The target was a bacterial glutaredoxin.

Target sequence: MSQPEITIYSTLVCPYCVAAKNFLKSKNLEWKEIRIDLDPAEREKMMARAKRTSVPQIFVGDVHVGGYDDMMALHREGKFEPLLAGSKE

Starting antibody Fv, with heavy (HC) and light (LC) chains each numbered sequentially: VH: EVQLVQSGAEVKKPGSSVKVSCKASGYTFTYYAIHWVRQAPGQGLEWIGEIDPNDGYTKYNQKFKDRATLTVDKSTSTAYMELSSLRSEDTAVYYCARLKGYFYPGEEEVWGQGTLVTVSS VL: DIQMTQSPSSVSASVGDRVTITCKASQSIIGVLAWYQQKPGKSPKLLIYKAGNLYSGVPSRFSDSGSGTDFTLTISSLQPEDFATYFCQQENQNSRTFGGGTKVEIK

Computed backbone of the complex, before any changes:
């Protein structure tokens, strides 16, 4: 496994967080989930890292993808999958 | 207590601009987006847009994108909505709100008292 | 993007009646559909934020159902204080859209 770590910041009740995880699962990808509703310090870290207050926030390695809609837009443009490979072209 | 207090009513002429303020208190201002919603007399609710006060990132209803400008002043915990090129159909009550959403952790929804903007010739 | 078509535009009903209000989305919704109550001269009040989850202080006679494009709000036994206009609101990641509203009038 040489994929960059995929991180999803989420809350317990979040339909777009579920949709994001379902998309990743459909691609046989693994992710690290960080529950910001369980830990205020993680909320502050997400806000600093993503520059946003909302969930989901998705990262591939250090690359900020954005939310579910942003990930799906990259996927439709063929730009999401290169992030997983580290885009060595 | 969480409060959103808006500036007072305004009467404007067609073609001018209006800037409505929304001062937040009782919570950490940078943790929650501020939404703007209007309601013309006898009409339904219309979402104008939102601003993320953390970095000033904005999202707009396409109907308003060319005329509305949302800003924040973090030092005063105040959000602003400016609407330009006013027309008579812009006569409405303008609300700011901290809306409940999955994208923000589960806190209470709060609405400002509303600001009547009247556009008349 | 997503338009919400709300029906009926008004309804007259008696105390104790079951009232059903419908919202139809122009495309399938992944996000939240919420329901609001608004009385004259007041800001909107959130009733239901997520299917089956009443907002704090909302009576249990309010319920909702639906998914995808078709959503309903039900008042199981209408009370005099339920005279108001009701709105659905669709939330997605980039926008919020309100339905046109349903005025509930008590006979």
């Amino acid at each position: 496994m040489s994929q960059p770590e995929i991180t999803i910041y989420s809350t317990l009740v979040c339909p777009y967080c579920v949709a994001a995880k379902n998309f990743l699962k459909s691609k046989n990808l693994e992710w690290k989930e960080i529950r910001i509703d369980l830990d205020p310090a993680e909320r502050e870290k997400m806000m600093a890292r993503a520059k946003r207050t909302s969930v989901p926030q998705i990262f591939v390695g250090d690359v900020h993808v954005g939310g579910y809609d942003d990930m799906m837009a990259l996927h439709r443009e063929g730009k999401f999958e290169p992030l997983l490979a580290g885009s060595k072209e | 207590e969480v409060q959103l207090v808006q500036s007072g009513a305004e009467v404007k002429k067609p073609g001018s601009s209006v800037k409505v303020s929304c001062k937040a208190s009782g919570y950490t201002f940078t943790y929650y987006a501020i939404h703007w919603v209007r309601q013309a007399p006898g009409q339904g609710l219309e979402w104008i847009g939102e601003i993320d006060p953390n970095d000033g990132y904005t999202k707009y209803n396409q109907k308003f994108k060319d005329r509305a400008t949302l800003t924040v002043d973090k030092s005063t915990s105040t959000a602003y909505m400016e609407l330009s090129s006013l027309r008579s159909e812009d006569t409405a009550v303008y609300y700011c709100a901290r809306l409940k959403g999955y994208f923000y952790p589960g806190e209470e929804e709060v609405w400002g008292q509303g600001t009547l903007v009247t556009v008349s010739s | 993007d997503i338009q919400m078509t709300q029906s009926p535009s008004s309804v007259s009903a008696s105390v104790g009646d079951r009232v059903t209000i419908t919202c139809k989305a122009s495309q399938s919704i992944i996000g939240v559909l919420a329901w609001y109550q608004q009385k004259p001269g007041k800001s909107p009040k959130l009733l239901i934020y997520k299917a089956g989850n009443l907002y704090s202080g909302v009576p249990s006679r309010f319920s909702d159902s639906g998914s995808g494009t078709d959503f309903t709000l039900t008042i199981s036994s209408l009370q005099p204080e339920d005279f108001a206009t009701y709105f659905c609101q669709q939330e997605n990641q980039n926008s919020r859209t309100f339905g046109g509203g349903t005025k509930v009038e008590i006979k």

All structures and binding effects described here were predicted by computation, and none was measured.

The first variant, HC Y102F, removed the hydroxyl from a CDR-H3 tyrosine that lay against target V13, C14 and P15. It was predicted to engage the target about as strongly as the starting antibody, which remained the working design. The phenylalanine met target P15 and Y16, suggesting that the ring mattered more than its hydroxyl.

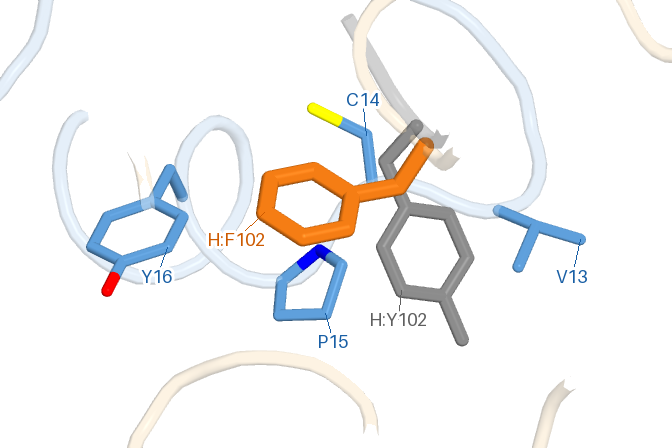
HC Y102F beside target V13, C14, P15 and Y16, with the old side chain gray, the new one orange and target residues blue. Only one of the repeated predictions is pictured each time, with dashes for its possible hydrogen bonds; the text goes by what most predictions agree on, which may be fewer bonds.

LC Q93E altered a CDR-L3 glutamine that contacted target G67 and D69 and hydrogen-bonded to the backbone of Y68 and D69. In this variant, the predicted interaction was greatly strengthened, and the mutation entered the working design. Glutamate kept those bonds and added packing against target Y16 and Y68. A carboxylate is a good acceptor for backbone amides, which may have outweighed repulsion from nearby D69.

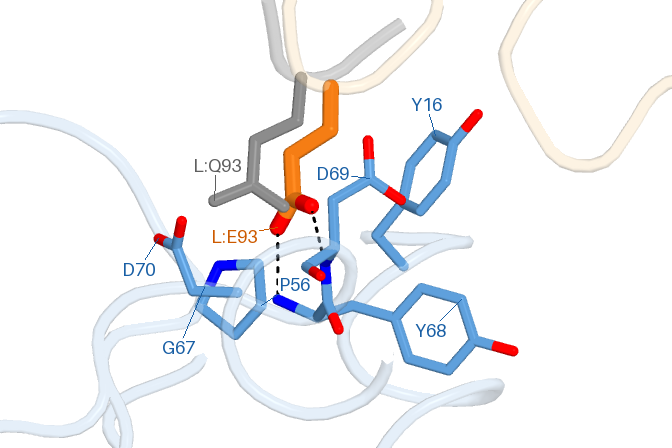
LC Q93E with target Y16, G67, Y68 and D69.

HC D55L replaced a CDR-H2 aspartate that rested on target K51 and formed a salt bridge with R52. So mutated, the antibody was expected to bind far less strongly. No reliable pose emerged, although losing the charge that complemented this basic loop was a plausible cause.

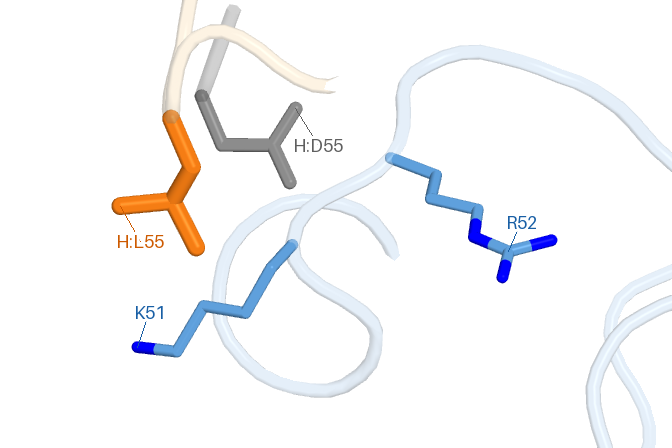
HC D55L with target K51 and R52.

LC N92W enlarged a CDR-L3 asparagine that only grazed target Y16. The variant was predicted to engage the target far less strongly than the working design did. Tryptophan packed against Y16, but HC Y31 lost its packing on target R43, so the added bulk may have shifted the antibody.

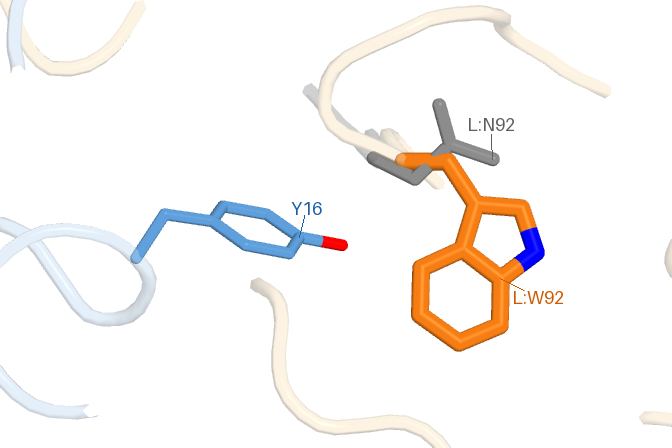
LC N92W beside target Y16.

HC A33Q + LC E93I changed both a CDR-H1 alanine that brushed target T53 and the glutamate bonded to the backbone of target Y68 and D69. In this variant, the modelled interaction was weakened. Glutamine lightly touched T53 and S54, while isoleucine lay against Y16, Y68 and D69 without hydrogen bonds. Their loss was a likely cost, but neither mutation was tested alone.

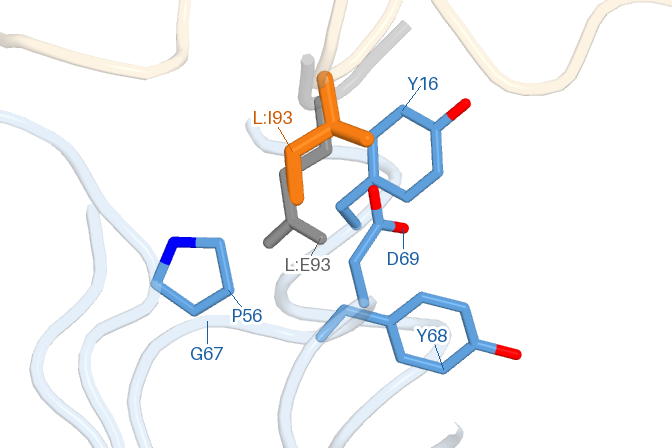
LC E93I with target Y16, G67, Y68 and D69.

HC D55K + LC G31D reversed the charge paired with target R52 and placed an acid where a CDR-L1 glycine had skimmed target P15. With both mutations, the antibody was expected to bind much less strongly. It could not be placed with confidence. Repulsion between the lysine and target K51 and R52 was plausible, though the new aspartate may have contributed.

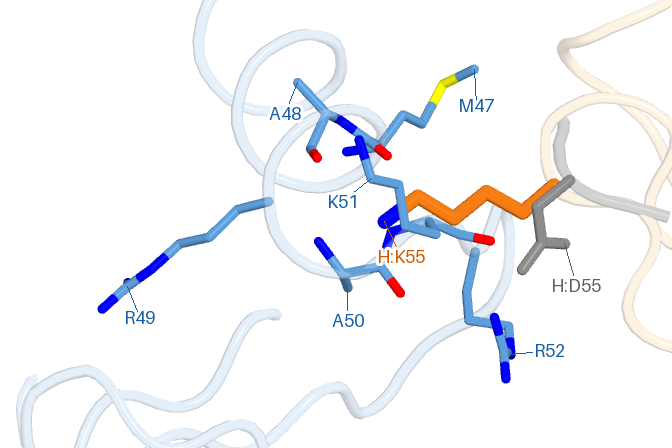
HC D55K laid onto the earlier design's pose, near target M47, K51 and R52.

HC N54S + LC V32K shortened a CDR-H2 asparagine that touched target M47 and K51 and bonded to the M47 backbone, and charged a CDR-L1 position lacking steady contacts. The variant was computed to engage the target far less strongly than the working design did. Without a dependable pose, a lost hydrogen bond could not be distinguished from a poorly accommodated lysine.

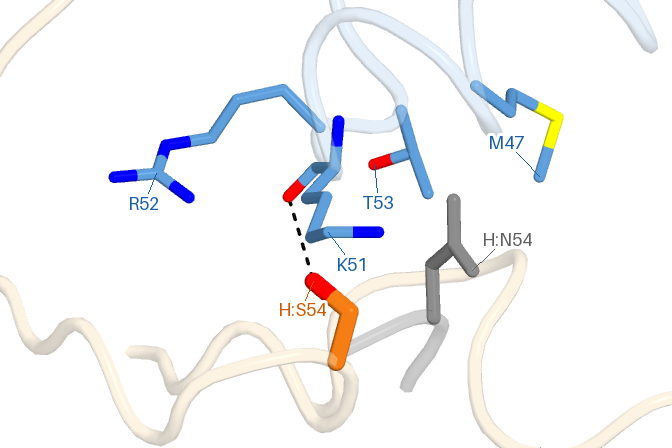
HC N54S with target M47, K51, R52 and T53.

HC Y104S removed a CDR-H3 ring that had no persistent target contact in the working design. In this variant, the predicted interaction was weakened. Serine likewise made no steady contact, so the contacts did not explain the result; the tyrosine perhaps supported the loop's shape.

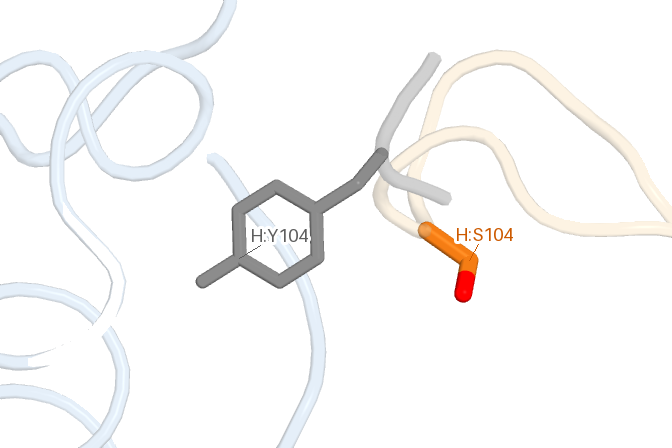
HC Y104S, with the old binder laid onto the new pose and no target residue close enough to draw.

LC N92F put an aromatic ring in place of the asparagine at the edge of target Y16. With this mutation, binding was expected to be far weaker. Phenylalanine scarcely reached Y16, and HC Y31 again lost its packing against target R43, suggesting that bulk here disturbed distant parts of the interface.

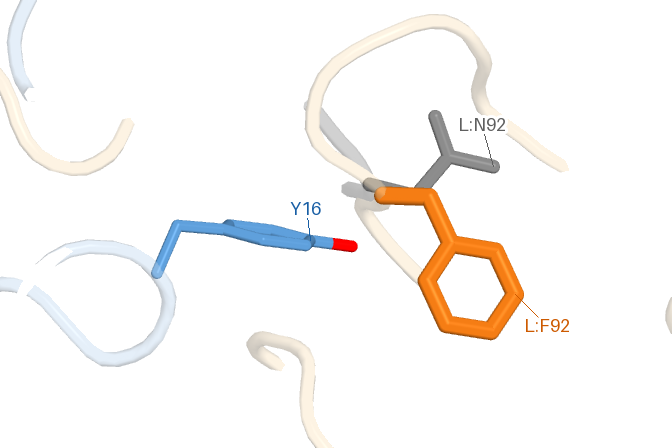
LC N92F beside target Y16.

LC E93H exchanged the glutamate lodged against target Y16, G67, Y68 and D69 for histidine. The variant was predicted to engage the target much less strongly than the working design did. Its pose was uncertain, but an imidazole probably could not reproduce the carboxylate's bonds to the target backbone.

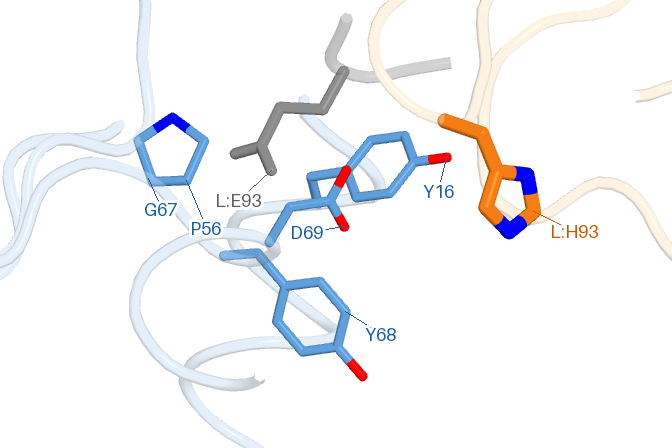
LC E93H laid onto the earlier design's pose, near target Y16, G67, Y68 and D69.

HC A33D introduced an acid at the alanine that lightly touched target T53. In this variant, the computed interaction was weakened. Nevertheless, aspartate hydrogen-bonded to T53, and HC Y102 gained a backbone hydrogen bond to target T11 and packing against C14 and Y16. The cost of partly burying a charge may have exceeded these gains.

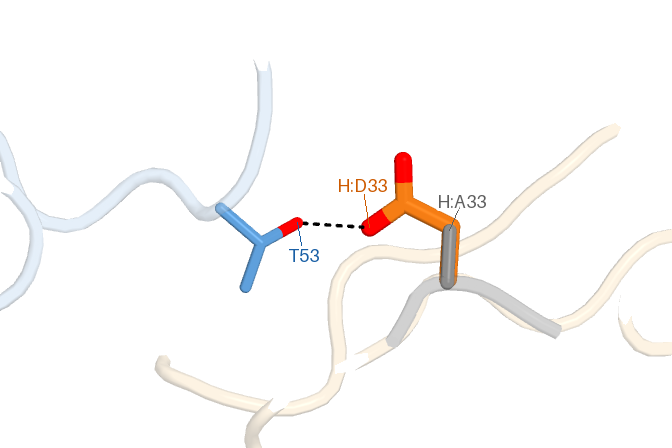
HC A33D beside target T53.

HC Y102A truncated a tyrosine that, in the working design, made only glancing contact with target T11 and V55. Thus mutated, the antibody was expected to bind less strongly. Alanine retained just a marginal contact with V55, and the ring apparently contributed more than its sparse contacts implied.

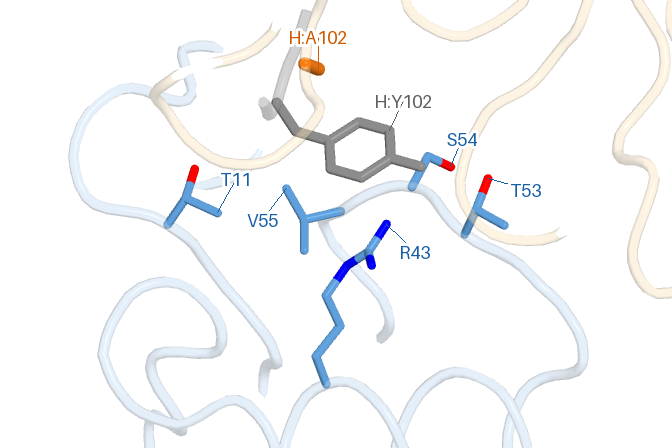
HC Y102A with target T11, S54 and V55.

HC F103Y added a hydroxyl to a CDR-H3 phenylalanine that then had no stable target contact. The variant was predicted to engage the target more strongly than the working design did, and replaced it. Tyrosine settled against target S54 and V55, while neighbouring HC Y102 gained a backbone hydrogen bond to target T11 and packing against C14 and Y16. The more polar ring may have seated the whole loop better.

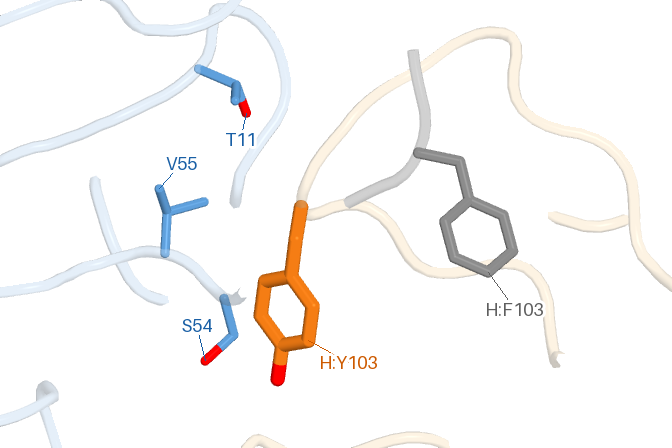
HC F103Y near target T11, S54 and V55, with the old binder laid onto the new pose.

LC E93W replaced the glutamate that bonded to the backbone of target Y68 and D69 and now also, through its own backbone, to Y16. In this variant, the modelled interaction was greatly weakened. Tryptophan kept the Y16 bond and lay against Y16 and Y68, but lost the bonds to Y68 and D69. Contacts elsewhere with target T11, P15 and D37 also disappeared, consistent with the glutamate anchoring the pose.

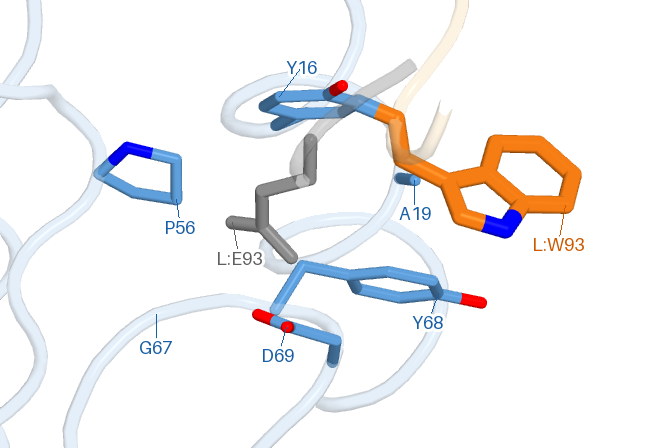
LC E93W with target Y16, G67, Y68 and D69.

HC Y31L altered a CDR-H1 tyrosine that hydrogen-bonded to E44 and covered E44 and M47 on a target helix. With leucine there, the antibody was expected to bind far less strongly. Leucine touched M47 and made a backbone hydrogen bond to target R43, but no longer reached E44, and contacts elsewhere with K51 and Y16 were lost. The helix seemed to favor a ring with a polar tip.

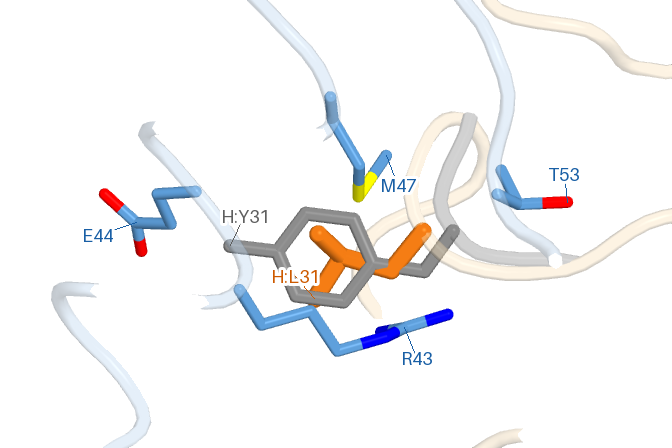
HC Y31L with target R43, E44 and M47.

HC Y102I replaced the tyrosine that now lay across target C14, P15 and Y16 and bonded through its backbone to T11. The variant was computed to engage the target far less strongly than the working design did. Isoleucine reached only Y16, and HC N54 lost its bond to the target M47 backbone. A branched side chain was probably a poor substitute for a flat ring.

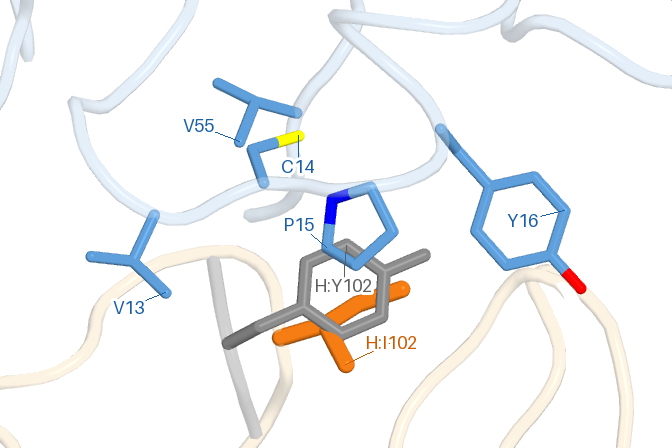
HC Y102I with target C14, P15 and Y16.

LC N92V substituted a branched hydrophobic residue for the asparagine, by then packed against target Y16. In this variant, the predicted interaction was greatly weakened. Valine still met Y16, and new contacts formed elsewhere, but HC Y102 lost its hold on target T11 and Y16, and HC Y103 left target S54. Branching near the backbone may have displaced the adjacent CDR-H3.

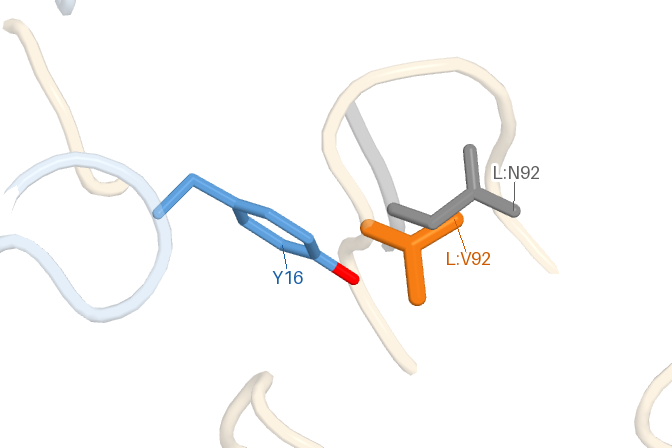
LC N92V beside target Y16.

LC N53G + LC N92G removed two asparagine side chains, one in CDR-L2 without steady target contact and the other against target Y16. With these mutations, the antibody was expected to bind more strongly, and both were kept. LC G53 made no lasting contact and LC G92 only brushed Y16, but HC N54 gained a bond to the target K51 backbone and LC V32 met target P15. Relief of crowding at LC 92 would fit the other variants there, although neither mutation was isolated.

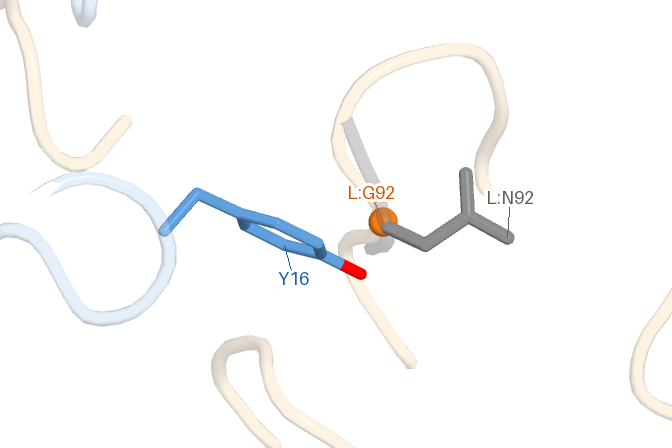
LC N92G beside target Y16.

The best design overall carried HC F103Y + LC N53G + LC N92G + LC Q93E. It was predicted to bind far more strongly than the starting antibody, with a confidently modelled interface.

Final sequence: VH: EVQLVQSGAEVKKPGSSVKVSCKASGYTFTYYAIHWVRQAPGQGLEWIGEIDPNDGYTKYNQKFKDRATLTVDKSTSTAYMELSSLRSEDTAVYYCARLKGYYYPGEEEVWGQGTLVTVSS VL: DIQMTQSPSSVSASVGDRVTITCKASQSIIGVLAWYQQKPGKSPKLLIYKAGGLYSGVPSRFSDSGSGTDFTLTISSLQPEDFATYFCQQEGENSRTFGGGTKVEIK

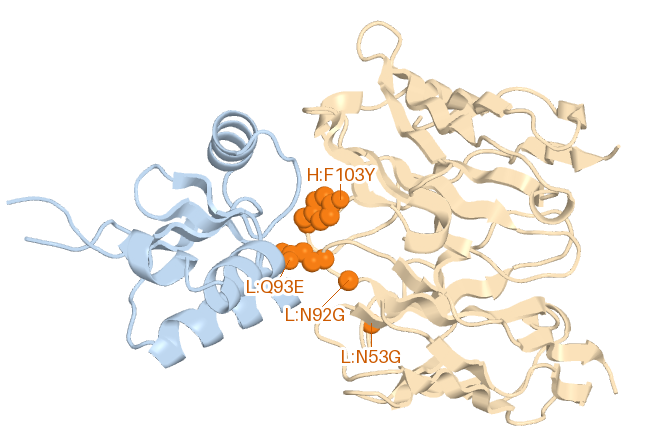
The final complex, with the target pale blue, the binder pale orange and side chains that differ from the start as orange spheres.

Against this target, the predictions favored glutamate at LC 93, bonded to the backbone of target Y68 and D69, and aspartate at HC 55, facing target K51 and R52. They also favored tyrosine at HC 31 against target E44 and M47, an aromatic ring at HC 102 over target C14, P15 and Y16, and tyrosine at HC 103 beside target S54. Tyrosine at HC 104 and alanine at HC 33 were best retained, and glycines at LC 53 and 92 were favored as a pair. The predictions disfavored bulky or branched hydrophobic residues at LC 92, rings at LC 93, loss of the acid at HC 55, and aliphatic replacements at HC 31 or 102.